Researcher: The target is a HicA family toxin from an Anaerolineales bacterium: MTQQEKLRRRLEQTPKTIRFEDIDRLLKAHGFQVRQPRSGSSHHFYKRGRIAVSVPRRRPYVLPIYVKLVLEAIDRAEKEANDD

The starting nanobody, numbered sequentially along its chain, is: QVQLVESGGGLVQAGGSLRLSCAASGFTGKINVMAWYRQAPGKEREWVAAILPSDGDKRYADSVKGRFTISRDNAKNTVYLQMNSLKPEDTAVYYCNVDAAKSADNPKEYWGQGTQVTVSA

Predicted structure:
Amino acid sequence: MTQQEKLRRRLEQTPKTIRFEDIDRLLKAHGFQVRQPRSGSSHHFYKRGRIAVSVPRRRPYVLPIYVKLVLEAIDRAEKEANDD
Amino acid sequence: QVQLVESGGGLVQAGGSLRLSCAASGFTGKINVMAWYRQAPGKEREWVAAILPSDGDKRYADSVKGRFTISRDNAKNTVYLQMNSLKPEDTAVYYCNVDAAKSADNPKEYWGQGTQVTVSA
């Protein structure tokens, strides 16, 4: 099982214990580009094509609802990449 | 101008209930997440509950699950926190938090100024 596949499975199986660095790594592995947070924001912005997701940096763990949004964004981005 | 205004805080006896409201105004883009956080004196701010406007999915911190309910008025961009069976450890300043995308390239995070909840034994 690849590092990417292991990471995705952790987000699916244990969303309450996911660190921001894991989110960042998975999104980048799926071709999302990160932009630096603008002044005063804790959110990191990720984009691939038309798909965007915003994730706040929190310690020790990212909120489970954002883990869900990340997985949905990845799935949409992979689906859009397959459209003709 | 984006504004988040919390209301509904106050003093209540343990076992009592309060309903918090957060009126969100001035948003021109899609609201992705609406959430409640709280901060007790001397402690870090902690997440309490969140709702996804897109499908109504809700999440709760373990410490409030079964006692608190997050809900949303779709027509008014208002989020609520119904707090039942309150305990002294629920005493905190409660903050509304909104994650919205102004455009695909420019998401923003917004915070209210907070409302005090005090639960007496």

Where does it sit?

Modeller: Every structure and binding outcome here is a prediction, with nothing measured. CDR1 and CDR2 meet a target helix bearing I65, Y66, K68 and L69, while CDR3 reaches across strands carrying target H43, F45, K47 and S54.

Researcher: What happens with D99->T, A104->I and E109->H in CDR3?

Modeller: Predicted binding is reduced, so the starting design remains the parent. Binder D99 hydrogen-bonds to target Y66, and E109 to target S42 and H43, while A104 only grazes target F45. The variant has no reliable placement, so its contacts cannot be read.

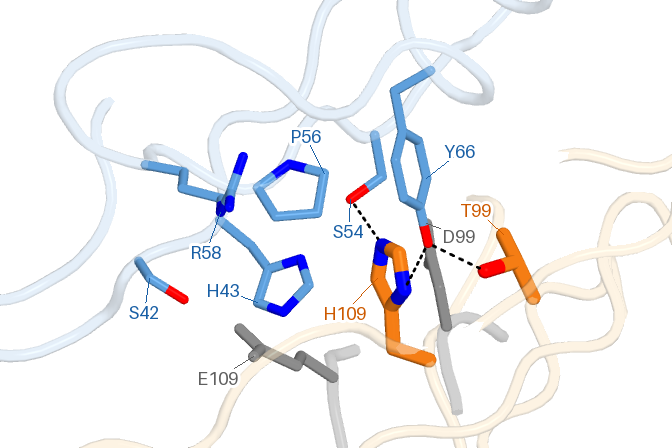
E109->H and D99->T near target S42, H43 and Y66, with old side chains gray, new ones orange and target residues blue. Throughout, dashed lines are the polar contacts of just the one model drawn; only those that persist from model to model count as bonds in the text.

Researcher: And N32->Q, L52->A and K108->E, one in each CDR?

Modeller: This variant is predicted to bind better and becomes the parent. Unlike N32, Q32 engages the target, hydrogen-bonding to its S54 backbone and touching L69. Binder A52 keeps only target I65 of the leucine's I65, K68 and L69. E108 brushes target R38, where an acid plausibly suits better than lysine.

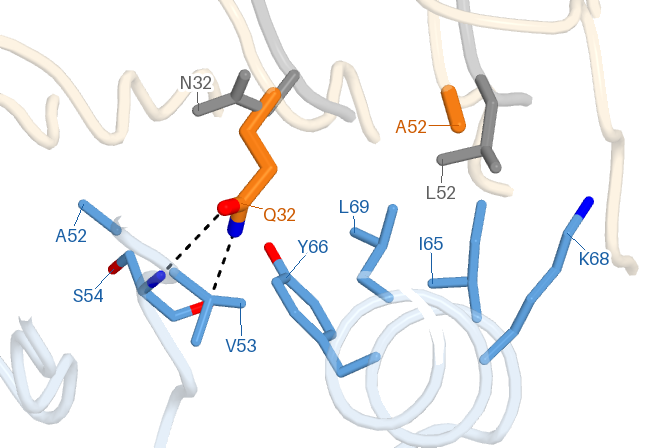
L52->A and N32->Q near target S54, I65, K68 and L69.

Researcher: What about Q32->M, A52->W and E109->S?

Modeller: Predicted affinity falls sharply, and no dependable pose emerges. Methionine cannot make glutamine's side-chain hydrogen bond, serine has less reach than E109 toward target S41, and tryptophan may crowd target I65.

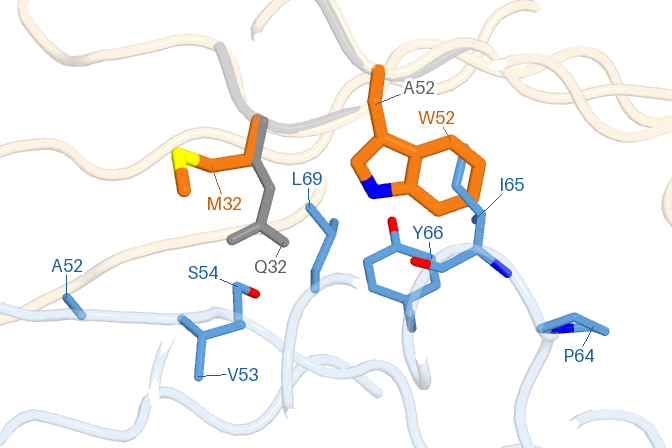
Q32->M and A52->W, overlaid on the earlier pose, near target S54, I65 and L69.

Researcher: Suppose we take D57->E, R59->F and N106->Y?

Modeller: Predicted binding is improved, giving a new parent. In CDR2, E57 preserves the salt bridge to target K68. R59 rests on target I65, whereas F59 covers P64, I65 and K68, probably a better match for that largely nonpolar patch. Residue 106 has no stable contact before or after.

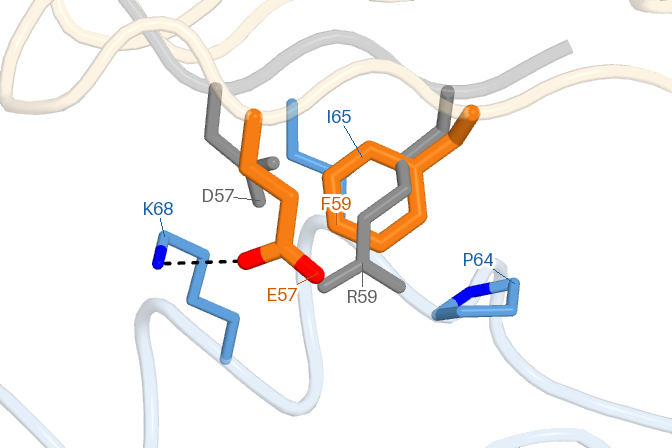
R59->F and D57->E beside target P64, I65 and K68.

Researcher: How do D99->Y, D105->E and E109->S fare?

Modeller: Predicted binding is essentially unchanged, so the parent stays. Y99 adds target S54 and L69 to the aspartate's H43 and Y66. E105 retains the salt bridge to target K47, and S109 still bonds to target H43. Binder V33 and A52 lose helix contacts, perhaps offsetting the gains.

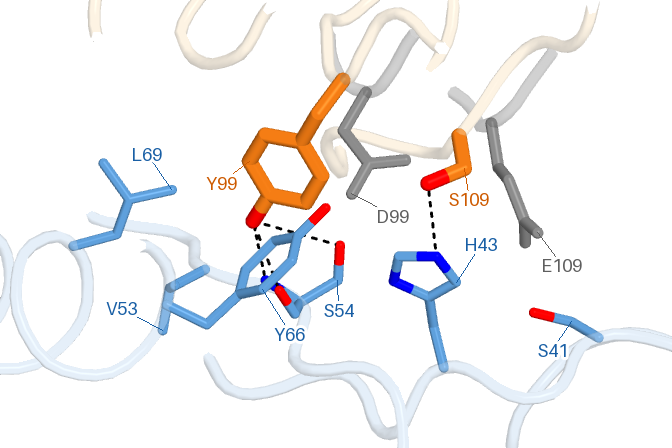
D99->Y and E109->S near target H43, S54, Y66 and L69.

Researcher: What of A52->Q, S54->Q and F59->L in CDR2?

Modeller: The variant is much less likely to bind, by the model. Both Q52 and L59 let go of target K68, although Q52 picks up L69. Binder S54 skims target K68 and E72, while Q54 finds no lasting partner. Poorer packing around the lysine may contribute.

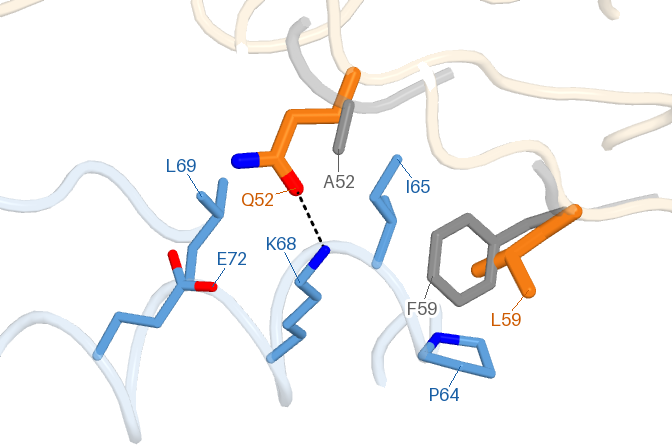
F59->L and A52->Q near target I65, K68 and L69.

Researcher: And S54->A, E57->R and D99->E?

Modeller: These are predicted to weaken binding greatly. R57 replaces the salt bridge to target K68 with a neighbouring positive charge, a plausible cause. A54 makes no firm contact, while E99 still lies against target H43 and Y66.

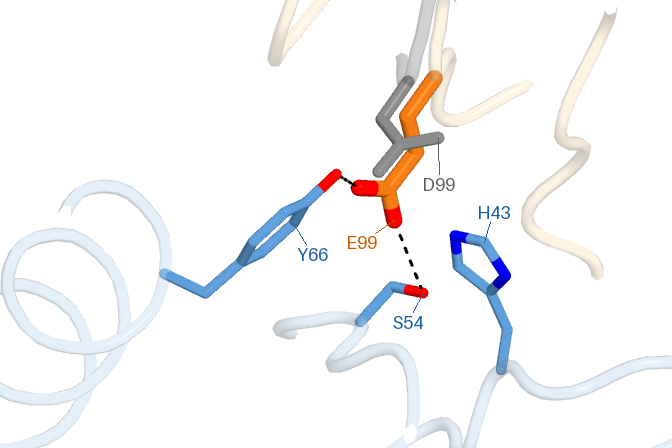
D99->E beside target H43, S54 and Y66.

Researcher: What do F59->V, A104->F and P107->T do?

Modeller: Predicted affinity falls, and the binder shifts. V59 reaches only target I65, apparently too small to span the patch. F104 loses alanine's contacts with target K47 and R50, and residue 107 trades target F45 for a hydrogen bond to target S54.

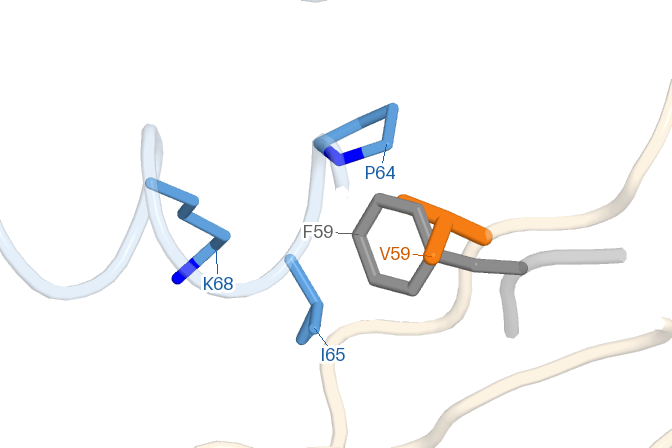
F59->V near target P64, I65 and K68.

Researcher: How about D55->I, A104->F and E109->N?

Modeller: This variant is predicted to bind worse. I55 touches target L69 and E72 but gives up the K68 salt bridge. F104 now lies on target F45 and K47, binder D105 loses its bridge to K47, and N109 keeps target H43 but not S41. The added packing seemingly fails to repay the lost polar contacts.

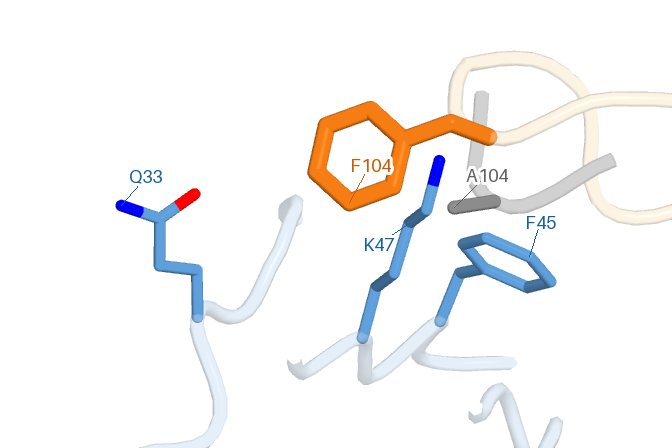
A104->F near target F45 and K47, with the old binder overlaid on the new pose.

Researcher: What about V33->I in CDR1 with A50->I in CDR2?

Modeller: Predicted binding is greatly reduced. Both keep their partners: target I65, Y66 and L69 for residue 33, and I65 for residue 50. But the pose moves, and binder A52 and F59 leave target K68, suggesting little room for extra bulk against the helix.

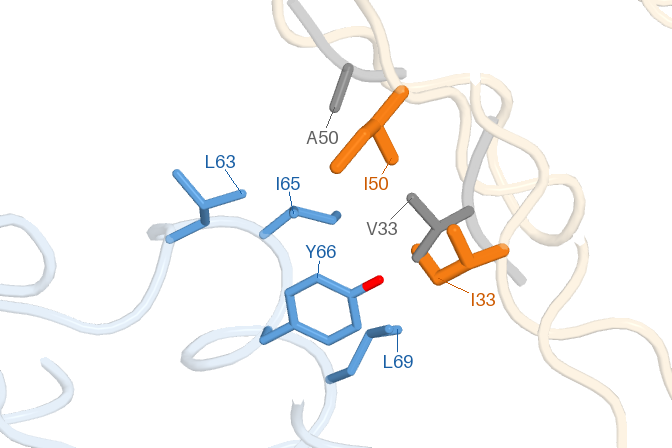
V33->I and A50->I near target I65, Y66 and L69.

Researcher: And S54->H, D55->S and A104->V?

Modeller: The variant is less likely to bind, by the model. H54 gains a hydrogen bond to target E72, but S55 loses the K68 bridge and V104 leaves target K47 and R50. Those losses may outweigh removing an acid from beside E72.

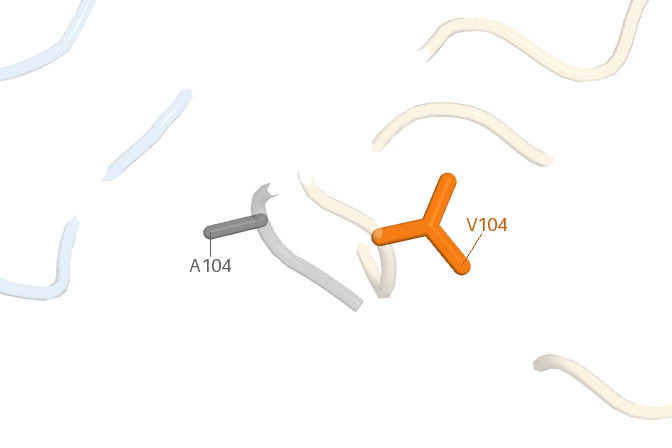
A104->V, with the old binder overlaid on the new pose and no target residue near enough to draw.

Researcher: What happens with D99->V and P107->A?

Modeller: Predicted affinity rises, and both mutations carry forward. V99 rests on target H43, without aspartate's hydrogen bonds to H43 and Y66. A107 only brushes target F45, which binder Y106 now contacts, and framework D62 gains a bridge to target K16. The contacts explain little, though burying valine may cost less than burying a charge.

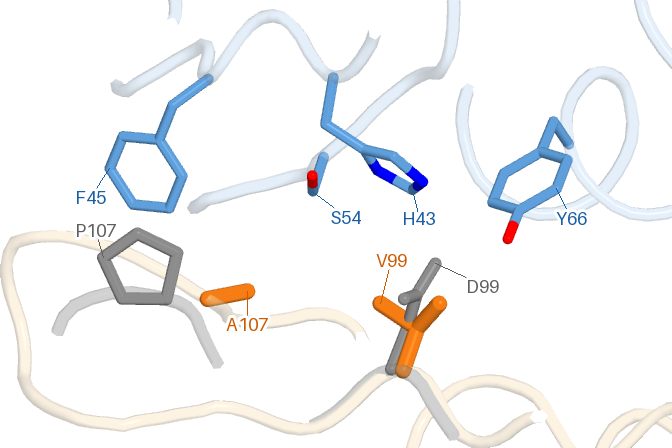
D99->V and P107->A near target H43, F45 and Y66.

Researcher: What about A50->F, D55->R and F59->T?

Modeller: The variant is predicted to bind far worse, with no trustworthy pose. F50 may crowd target I65, R55 reverses a charge paired with target K68, and T59 removes the ring covering the helix.

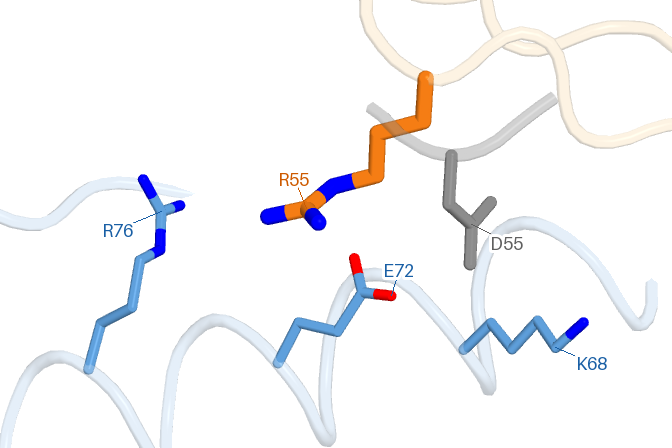
D55->R near target K68, E72 and R76.

Researcher: And A101->L, S103->G and A104->L in CDR3?

Modeller: They are predicted to strengthen binding, making this the parent. Residues 101 and 103 go from no regular contact to L101 lying on target A52 and G103 grazing F45 and A52. L104 swaps a backbone hydrogen bond to target K47 for packing along K47 and R50. Covering their nonpolar stems plausibly helps, although binder D105 loses its salt bridge.

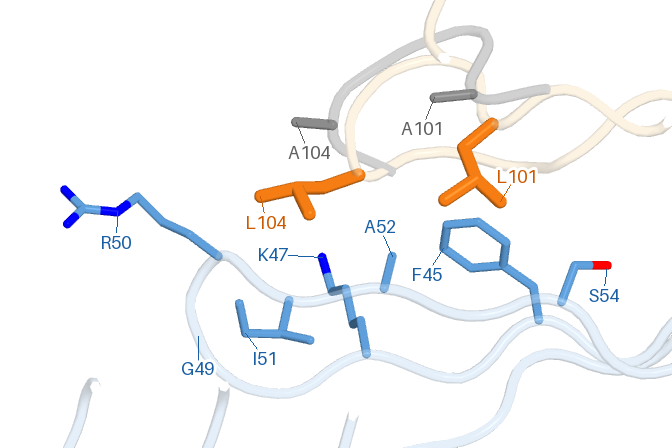
A104->L and A101->L near target K47, R50 and A52.

Researcher: How do S54->F and E109->F fare?

Modeller: Predicted binding is reduced. In this parent, binder S54 hydrogen-bonds to target E72, which phenylalanine cannot do. F109 sits more fully on target H43 than glutamate does, but binder A52 loses target I65.

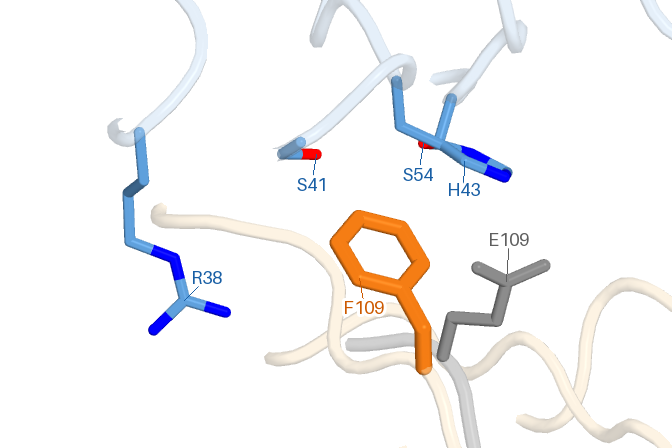
E109->F near target R38, S41 and H43.

Researcher: What about A52->S, E57->D and F59->R?

Modeller: Predicted affinity falls. D57 keeps the bridge to target K68, but S52 loses contact with that lysine. R59 still covers target P64 and I65, yet brings a positive charge near K68, a likely penalty.

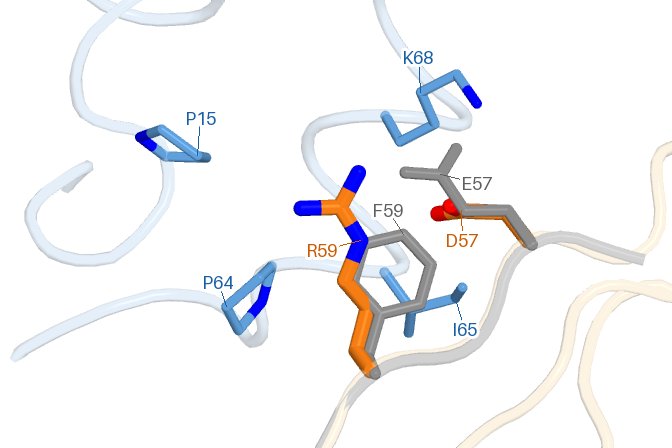
F59->R and E57->D near target P64, I65 and K68.

Researcher: Which design comes out best?

Modeller: The parent completed by A101->L, S103->G and A104->L, predicted to bind far better than the start, with a confident interface: QVQLVESGGGLVQAGGSLRLSCAASGFTGKIQVMAWYRQAPGKEREWVAAIAPSDGEKFYADSVKGRFTISRDNAKNTVYLQMNSLKPEDTAVYYCNVVALKGLDYAEEYWGQGTQVTVSA

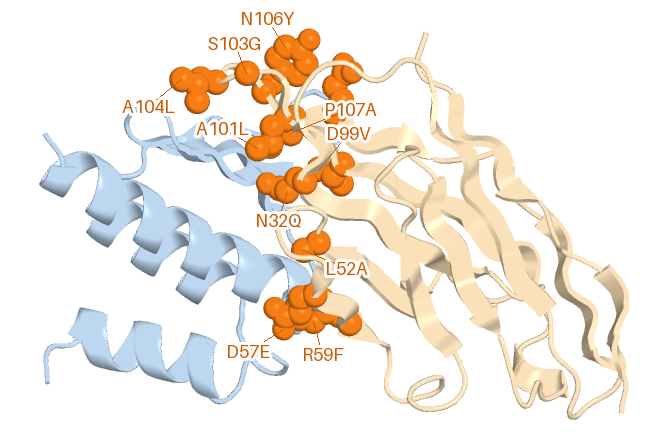
The final complex, target pale blue and binder pale orange, with side chains that differ from the start as orange spheres.

Researcher: So what does this target want?

Modeller: Mutations come in groups, so individual credit is inferred. Against the target helix around I65, the predictions favor compact binder residues V33, A50 and A52, with aromatic F59 spanning P64, I65 and K68. They favor acids at binder 55 and 57 for target K68, and at 108 for target R38. Binder Q32 and S54 supply hydrogen bonds to the target's S54 backbone and E72, respectively.

On the strands, they favor aliphatic side chains: binder V99 on target H43, L101 on target A52, and L104 along target K47 and R50. They disfavor extra bulk at binder 33, 50 and 52, smaller residues at 59, and positive charge near target K68.